# Tuning a minibinder against a dioxygenase ferredoxin subunit

The target is the bifunctional 3-phenylpropionate/cinnamic acid dioxygenase ferredoxin subunit.

Target sequence: MSTTSTDIRVAEAGGIEDGEALRVPAEETGHGDAIAVFHDDGTYYALDDTCTHGQASLSEGWIENGEVECPLHSARFCLRSGEPQCMPATLAQRTHRVEVRDGGIWLHAGVDA

Starting binder: GDTYESLSPREKLAMRIYLSIREEFPGLSIREAYRRAYRIAIFFLPKEERRRFIRVVKAWARAQ

Predicted complex (target, then binder):
Amino acid sequence: MSTTSTDIRVAEAGGIEDGEALRVPAEETGHGDAIAVFHDDGTYYALDDTCTHGQASLSEGWIENGEVECPLHSARFCLRSGEPQCMPATLAQRTHRVEVRDGGIWLHAGVDA
Amino acid sequence: GDTYESLSPREKLAMRIYLSIREEFPGLSIREAYRRAYRIAIFFLPKEERRRFIRVVKAWARAQ
């Protein structure tokens, strides 16, 4: 079943610099949490923005080598899978599908990556 | 826009803290210096100022 009618254009292609993230508020997607859209070395990823370990915003975290580090607790998550990479995090971040098309970066909130 | 000159006084203080960490501990990675500055200063900025400040810091770090 297609979900393309629920996707949203969150930025122009190239509008998120390498190593940066864009926070998409819950109000824009209807999703229960804000969603962070990350750019790492030419690939885009999306995870729930609230770190599962604590109340930190992952869009404010450090992005490197396919991972994002929670800036308050040093929990690291794989951008592709959402899986925690070290303690103290033990729960994965929810992933969301992101695609680049039509000159834009499109977020499919609630559709697993 | 999103340049150092456009930062608020609190954001500029947070930048000076980040740079002070870099100077005092030159063996730290930029990642570790960012993490320390975040816990000392950046987290306490209003959310909108945090996002702008973080973008400036990361751009600065990449240019080094």
């Amino acid at each position: 079943m297609s979900t393309t009618s629920t996707d949203i254009r969150v930025a122009e292609a190239g509008g998120i610099e390498d190593g940066e993230a864009l926070r998409v508020p819950a109000e824009e997607t209807g999703h229960g949490d804000a969603i962070a859209v990350f750019h790492d070395d030419g690939t885009y990823y999306a995870l729930d923005d609230t770190c599962t370990h604590g109340q930190a915003s992952l869009s404010e975290g450090w992005i490197e080598n396919g991972e994002v580090e929670c800036p308050l607790h040093s929990a690291r998550f794989c951008l592709r899978s959402g899986e925690p990479q070290c303690m103290p995090a033990t729960l994965a971040q929810r992933t969301h599908r992101v695609e680049v098309r039509d000159g834009g970066i499109w977020l499919h909130a609630g559709v697993d990556a | 826009g999103d340049t150092y000159e456009s930062l608020s006084p609190r954001e500029k203080l947070a930048m000076r803290i980040y740079l002070s960490i870099r100077e005092e501990f030159p063996g730290l990675s930029i990642r570790e210096a960012y993490r320390r500055a975040y816990r000392i200063a950046i987290f306490f900025l209003p959310k909108e100022e945090r996002r702008r400040f973080i973008r400036v810091v990361k751009a600065w770090a990449r240019a080094q």

All structures and binding effects here, however plausible, are computed predictions rather than measurements.

## Round 1: K47A and K58M

Versus the starting design, K47A with K58M is predicted to bind better. In the binder's third helix, Lys58 hydrogen-bonds to the target's Gly61 backbone and rests against its Trp62. Methionine gives up that bond but touches both Trp62 and target Gly19, while binder Ile54 and Val57 also settle against the tryptophan.

A nonpolar patch plausibly suits that broad ring, though neither mutation is tested alone. Binder Lys47 has no lasting contact, and its replacement only grazes target Glu60. The double mutant becomes the incumbent, the design on which further mutations are made.

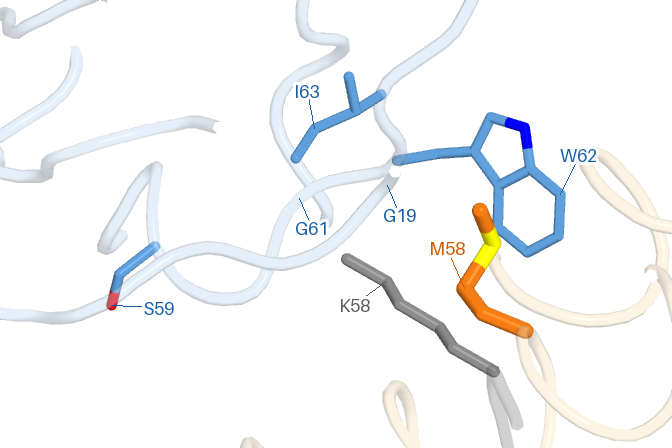
K58M near target Gly19, Gly61 and Trp62, with the old side chain in gray, the new one in orange and target residues in blue. The close-ups each come from a single predicted structure, whose polar contacts are dashed; the discussion ignores those that don't recur across predictions.

## Round 2: R35L and Y38N

The prediction flags R35L with Y38N for a large affinity loss. In the binder's second helix, Arg35 forms a salt bridge with target Glu69, while Tyr38 hydrogen-bonds to target Glu60 and lies against the target's Pro71 and Leu72. Leucine has no charge and asparagine no ring, which may explain why the variant cannot be placed reliably on the target. The incumbent stays.

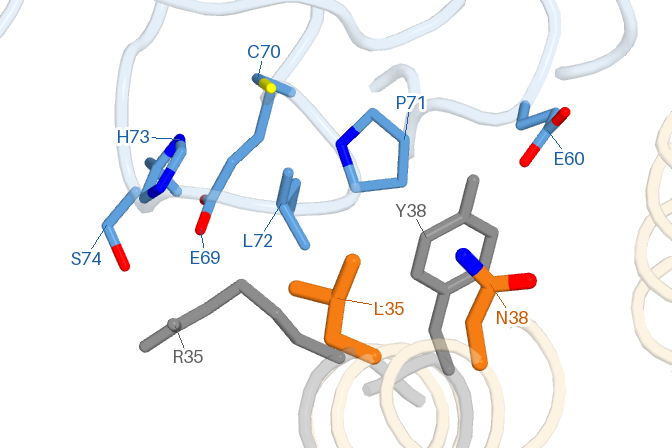
R35L and Y38N with target Glu60, Glu69, Pro71 and Leu72.

## Round 3: Y38F and R50F

As modelled, Y38F with R50F appears to compromise binding severely. Binder Tyr38 and Arg50 both hold target Glu60, through a hydrogen bond and a salt bridge respectively. Phenylalanine can supply neither, and no dependable complex emerges. Depriving the carboxylate of partners is a likely cause, though the blame cannot be divided. Both mutations are dropped.

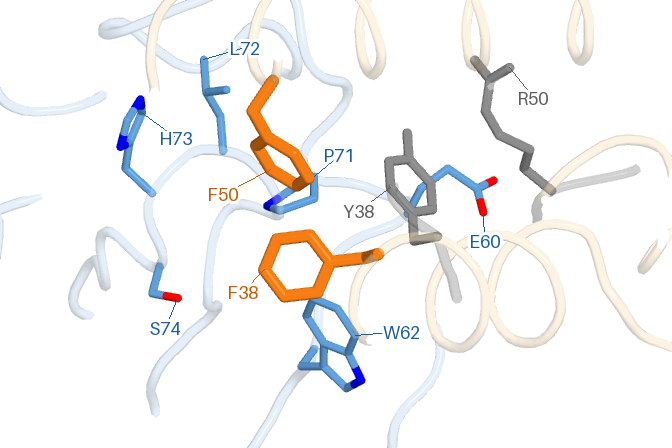
Y38F and R50F with target Glu60, Trp62, Pro71 and Leu72.

## Round 4: Y38N

Versus the incumbent, Y38N alone is expected to bind worse, and it is set aside. The binding geometry becomes uncertain. Asparagine can donate hydrogen bonds, but is probably too short to reach target Glu60 while covering Pro71 and Leu72 as tyrosine does. The steeper fall in round 2 suggests that R35L adds a cost there.

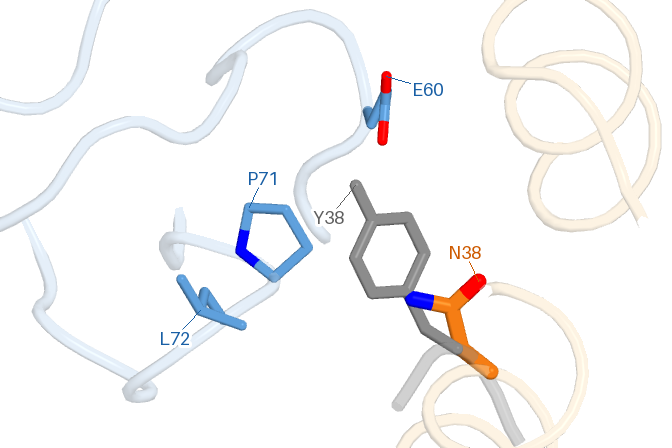
Y38N beside target Glu60, Pro71 and Leu72.

## Round 5: R55K

R55K is flagged as making little difference to predicted affinity. Arg55, in the binder's third helix, leans on target Glu20, whereas lysine only brushes Glu20 and Ala21. Binder Arg62 gains a salt bridge to Glu20, and some packing shifts elsewhere. With the positive charge preserved, these changes may cancel out. The incumbent keeps Arg55.

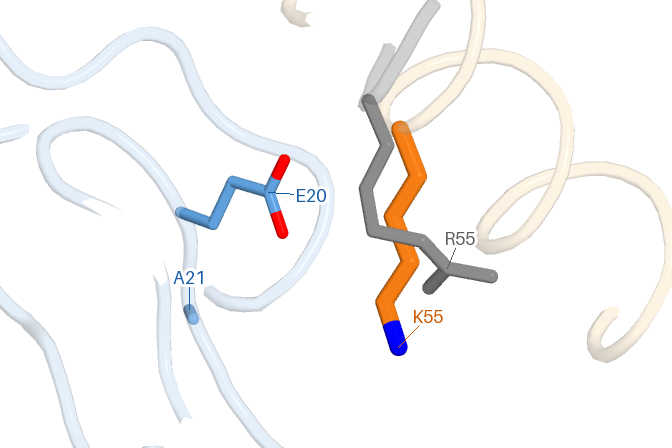
R55K beside target Glu20 and Ala21.

## Round 6: R50K

In the predictions, R50K appears to weaken binding. Binder Arg50 both packs against target Glu60 and pairs with its charge, but the lysine variant finds no convincing placement. Charge alone seems insufficient here: arginine's longer reach and flat, forked tip may fit the carboxylate better. Arg50 stays.

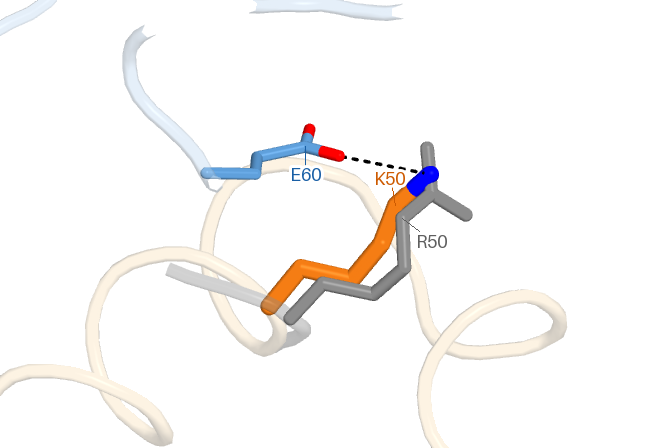
R50K beside target Glu60.

## Round 7: R31S

Versus the incumbent, R31S is predicted to bind far better. Arg31, in the binder's second helix, touches target Trp62 and forms salt bridges with Glu64 and Glu69, but also sits near the target's positively charged Arg76. Serine keeps only the tryptophan contact, and binder Arg35 now lies against target Pro71, Leu72 and Ser74.

Relief from repulsion, together with that added packing, may outweigh the lost salt bridges. R31S is carried forward.

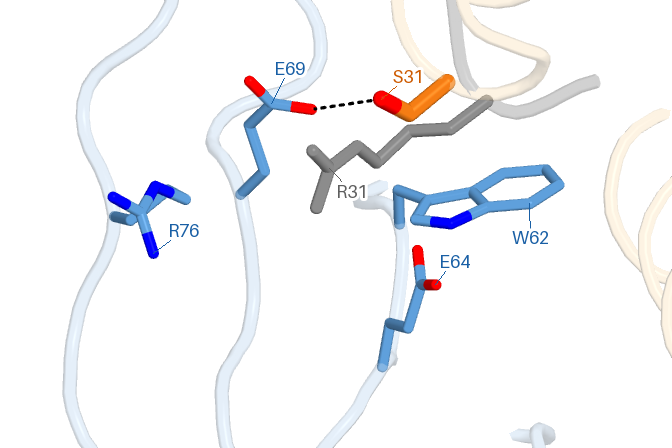
R31S among target Trp62, Glu64, Glu69 and Arg76.

## Round 8: Y34K and Y38M

The flag on Y34K with Y38M is a large predicted affinity loss. Binder Tyr34 hydrogen-bonds to the target's Glu60 backbone and presses against its Trp62, while binder Tyr38 links Glu60 with the target's Pro71 and Leu72. The variant has no reliable bound structure, perhaps because two flexible chains cannot replace rigid rings tipped with hydroxyls. Their separate effects are unknown, and neither is kept.

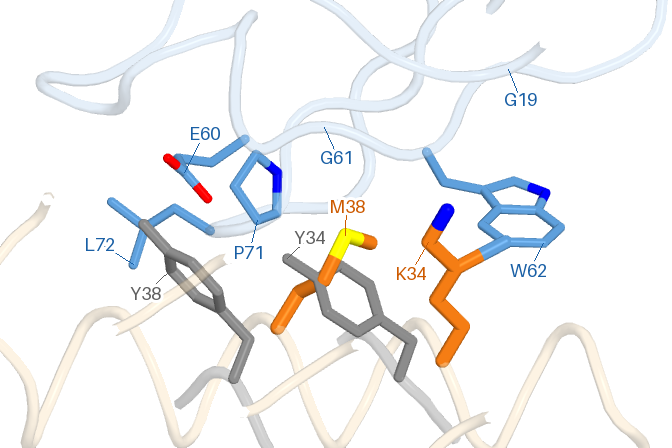
Y34K and Y38M with target Glu60, Trp62, Pro71 and Leu72.

## Round 9: S31R and M58R

As computed, S31R with M58R appears to hurt binding badly. Binder Arg31 regains its salt bridge to target Glu69. At binder position 58, methionine's packing against target Gly19, Trp62 and Ile63 gives way to contact with Glu20 and hydrogen bonds to the Ser59 and Gly61 backbones.

Reversing round 7 could explain the loss by itself, so the cost of M58R is unclear. The incumbent stands.

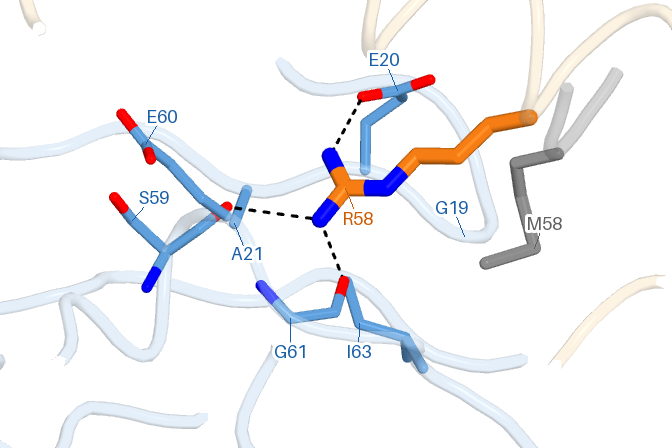
M58R near target Gly19, Glu20, Ser59, Gly61 and Ile63.

## Round 10: R39Y and R55Y

Versus the incumbent, R39Y with R55Y is modelled to bind far worse. Binder Arg39 touches target Leu72 and hydrogen-bonds to its backbone, and tyrosine retains only the packing. At binder position 55, tyrosine keeps the contact with target Glu20 and adds Glu17. The missing bond may matter, as may removing positive charge opposite an acidic surface. The pair is discarded.

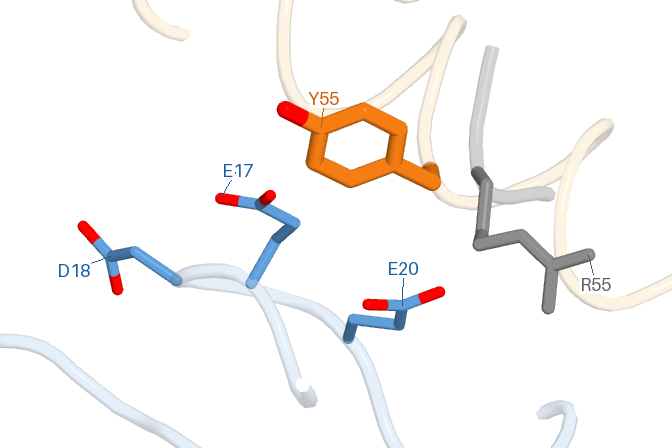
R55Y near target Glu17, Asp18 and Glu20.

## Round 11: I30S

I30S is flagged for a predicted affinity gain and joins the incumbent. Isoleucine and serine both touch target Trp62 from the binder's second helix. Elsewhere, binder Phe43 meets target Leu72, and binder Ile54 gains packing against target Glu60 as Tyr38 loses it. The smaller residue may let the helices settle differently, but the contacts offer no clear explanation.

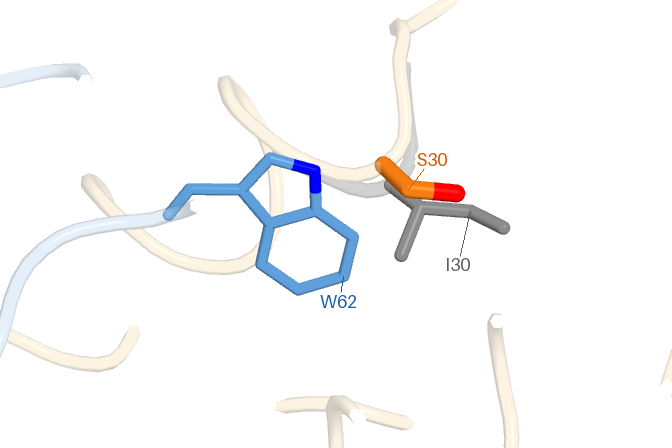
I30S beside target Trp62.

## Round 12: R62T

By prediction, R62T appears to weaken binding sharply. Near the end of the binder's third helix, Arg62 forms salt bridges with target Asp18 and Asp40 and hydrogen-bonds to the target's Ile63 backbone. Threonine makes no persistent contact, and binder Met58 also loses touch with Ile63. A long, positive side chain probably anchors this end of the helix, and Arg62 is retained.

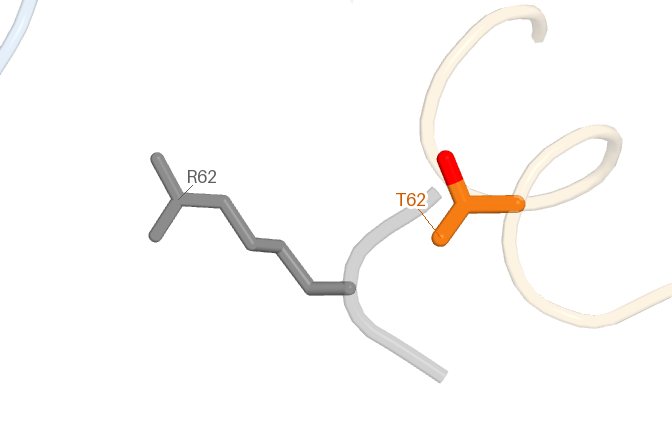
R62T, with the old binder overlaid on the new pose and no target residue near enough to draw.

## Round 13: R35Y

Versus the incumbent, R35Y is expected to bind far worse. Like binder Arg35, tyrosine covers the target loop from Pro71 to Ser74, although its backbone hydrogen bond goes to Leu72 instead of His73. The salt bridge to target Glu69 disappears, as do hydrogen bonds from binder Ser31 to Glu69 and from binder Arg39 to Leu72. Packing apparently cannot replace this polar network, so Arg35 stays.

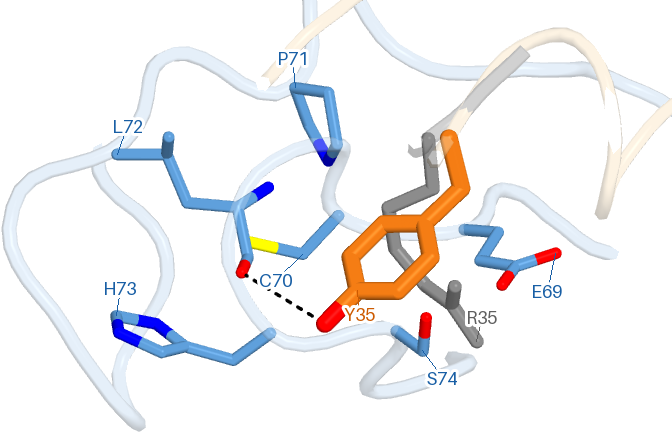
R35Y alongside the target stretch from Glu69 to Ser74.

## Round 14: R50Y

The prediction flags R50Y for a large drop in affinity. Tyrosine cannot reproduce the salt bridge from binder Arg50 to target Glu60, and no trustworthy complex results. Taken with the lysine variant, this suggests that the site needs both arginine's charge and its shape. The incumbent is unchanged.

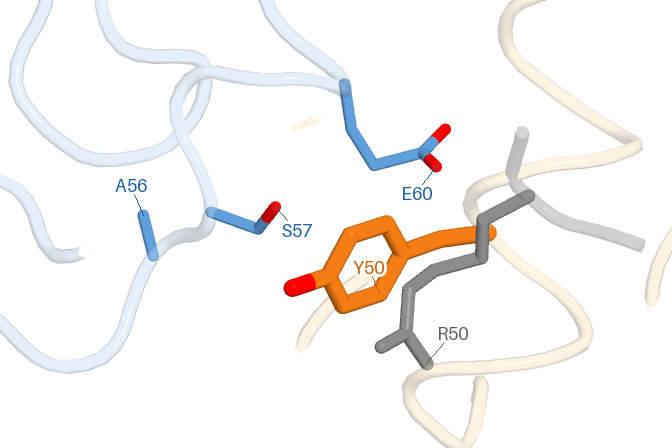
R50Y near target Ala56, Ser57 and Glu60.

## Round 15: Y18F

As modelled, Y18F appears to compromise binding, and it is not kept. Tyr18, in the binder's first helix, only skims target Trp62, and phenylalanine has no consistent contact. Among other shifts, binder Arg62 loses its hydrogen bond to target Ile63. The hydroxyl may help position the helices, but its faint target contact does not explain the loss.

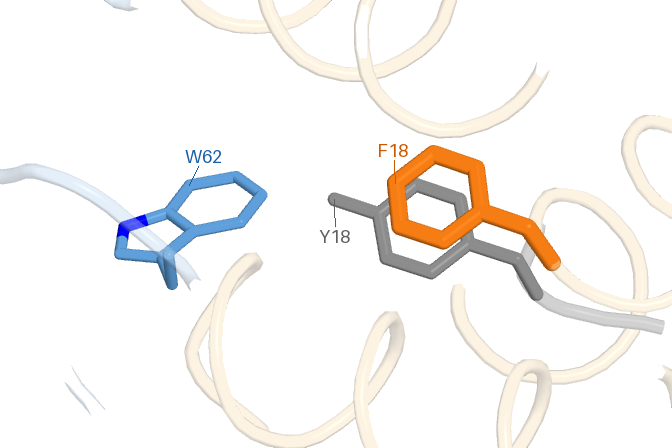
Y18F near target Trp62.

## Round 16: P46S and R55K

Versus the incumbent, P46S with R55K is predicted to bind better, and both are adopted. Position 46, in a binder loop, has no lasting target contact before or after, and Lys55 rests on target Glu20 as arginine did. Elsewhere, binder Tyr38 regains packing against target Glu60, and binder Arg62 trades its salt bridge with target Asp40 for a bond to the Asp18 backbone.

R55K was about neutral in an earlier background, which hints at a loop adjustment, but P46S is never tested alone.

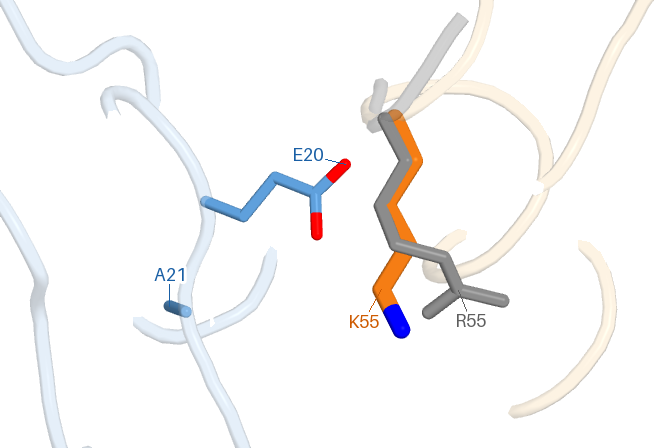
R55K next to target Glu20 and Ala21.

## Round 17: R51S

R51S is flagged as roughly neutral for predicted affinity. Arg51, in the binder's third helix, forms a salt bridge with target Glu60 but also presses against the like-charged target Arg23. Serine engages neither, so an attraction and a repulsion may vanish together. The incumbent keeps Arg51.

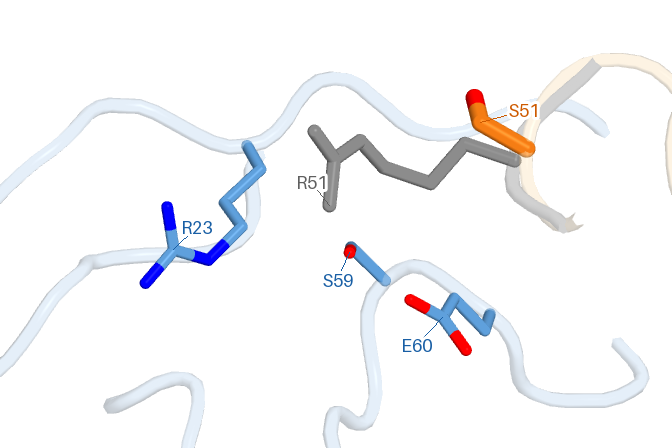
R51S near target Arg23, Ser59 and Glu60.

## What this target wants from a binder

The best design is the round 16 incumbent, carrying I30S, R31S, P46S, K47A, R55K and K58M. It is predicted to bind far better than the start, with a confidently modelled interface.

Final binder: GDTYESLSPREKLAMRIYLSIREEFPGLSSSEAYRRAYRIAIFFLSAEERRRFIKVVMAWARAQ

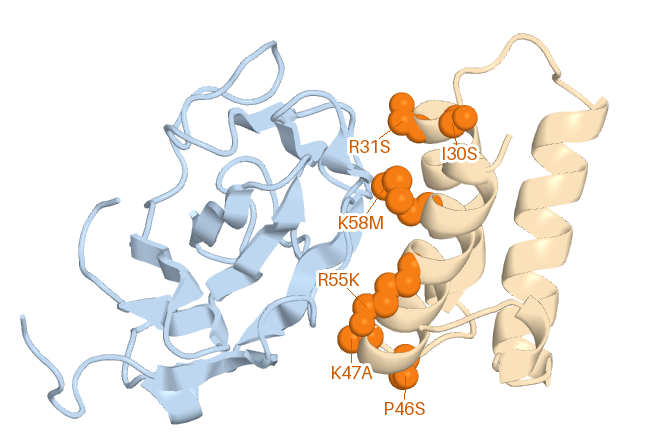
The final complex, with the target in pale blue, the binder in pale orange and side chains that differ from the start as orange spheres.

The predictions favor uncharged side chains around target Trp62: small serines at binder positions 30 and 31, the ring of Tyr34, and a nonpolar patch of Ile54, Val57, Met58 and Ala61. At target Glu60 they favor well-placed hydrogen-bond donors, with binder Tyr34 reaching the backbone and Tyr38 and Arg50 holding the side chain.

Arginines appear to secure the edges. Binder Arg35 pairs with target Glu69, Arg39 bonds to the target's Leu72 backbone, and Arg62 pairs with target Asp18. Binder position 51 tolerates serine, and 55 accepts either arginine or lysine.

The predictions argue against replacing the binder's Tyr18, Tyr38 or the Tyr34 and Tyr38 pair, and against trading Arg35, Arg50 or Arg62 for neutral residues. Even lysine falls short at position 50. They also disfavor arginine at binder position 31, near target Arg76: positive charge seems most useful where it reaches an acidic partner without meeting a like charge.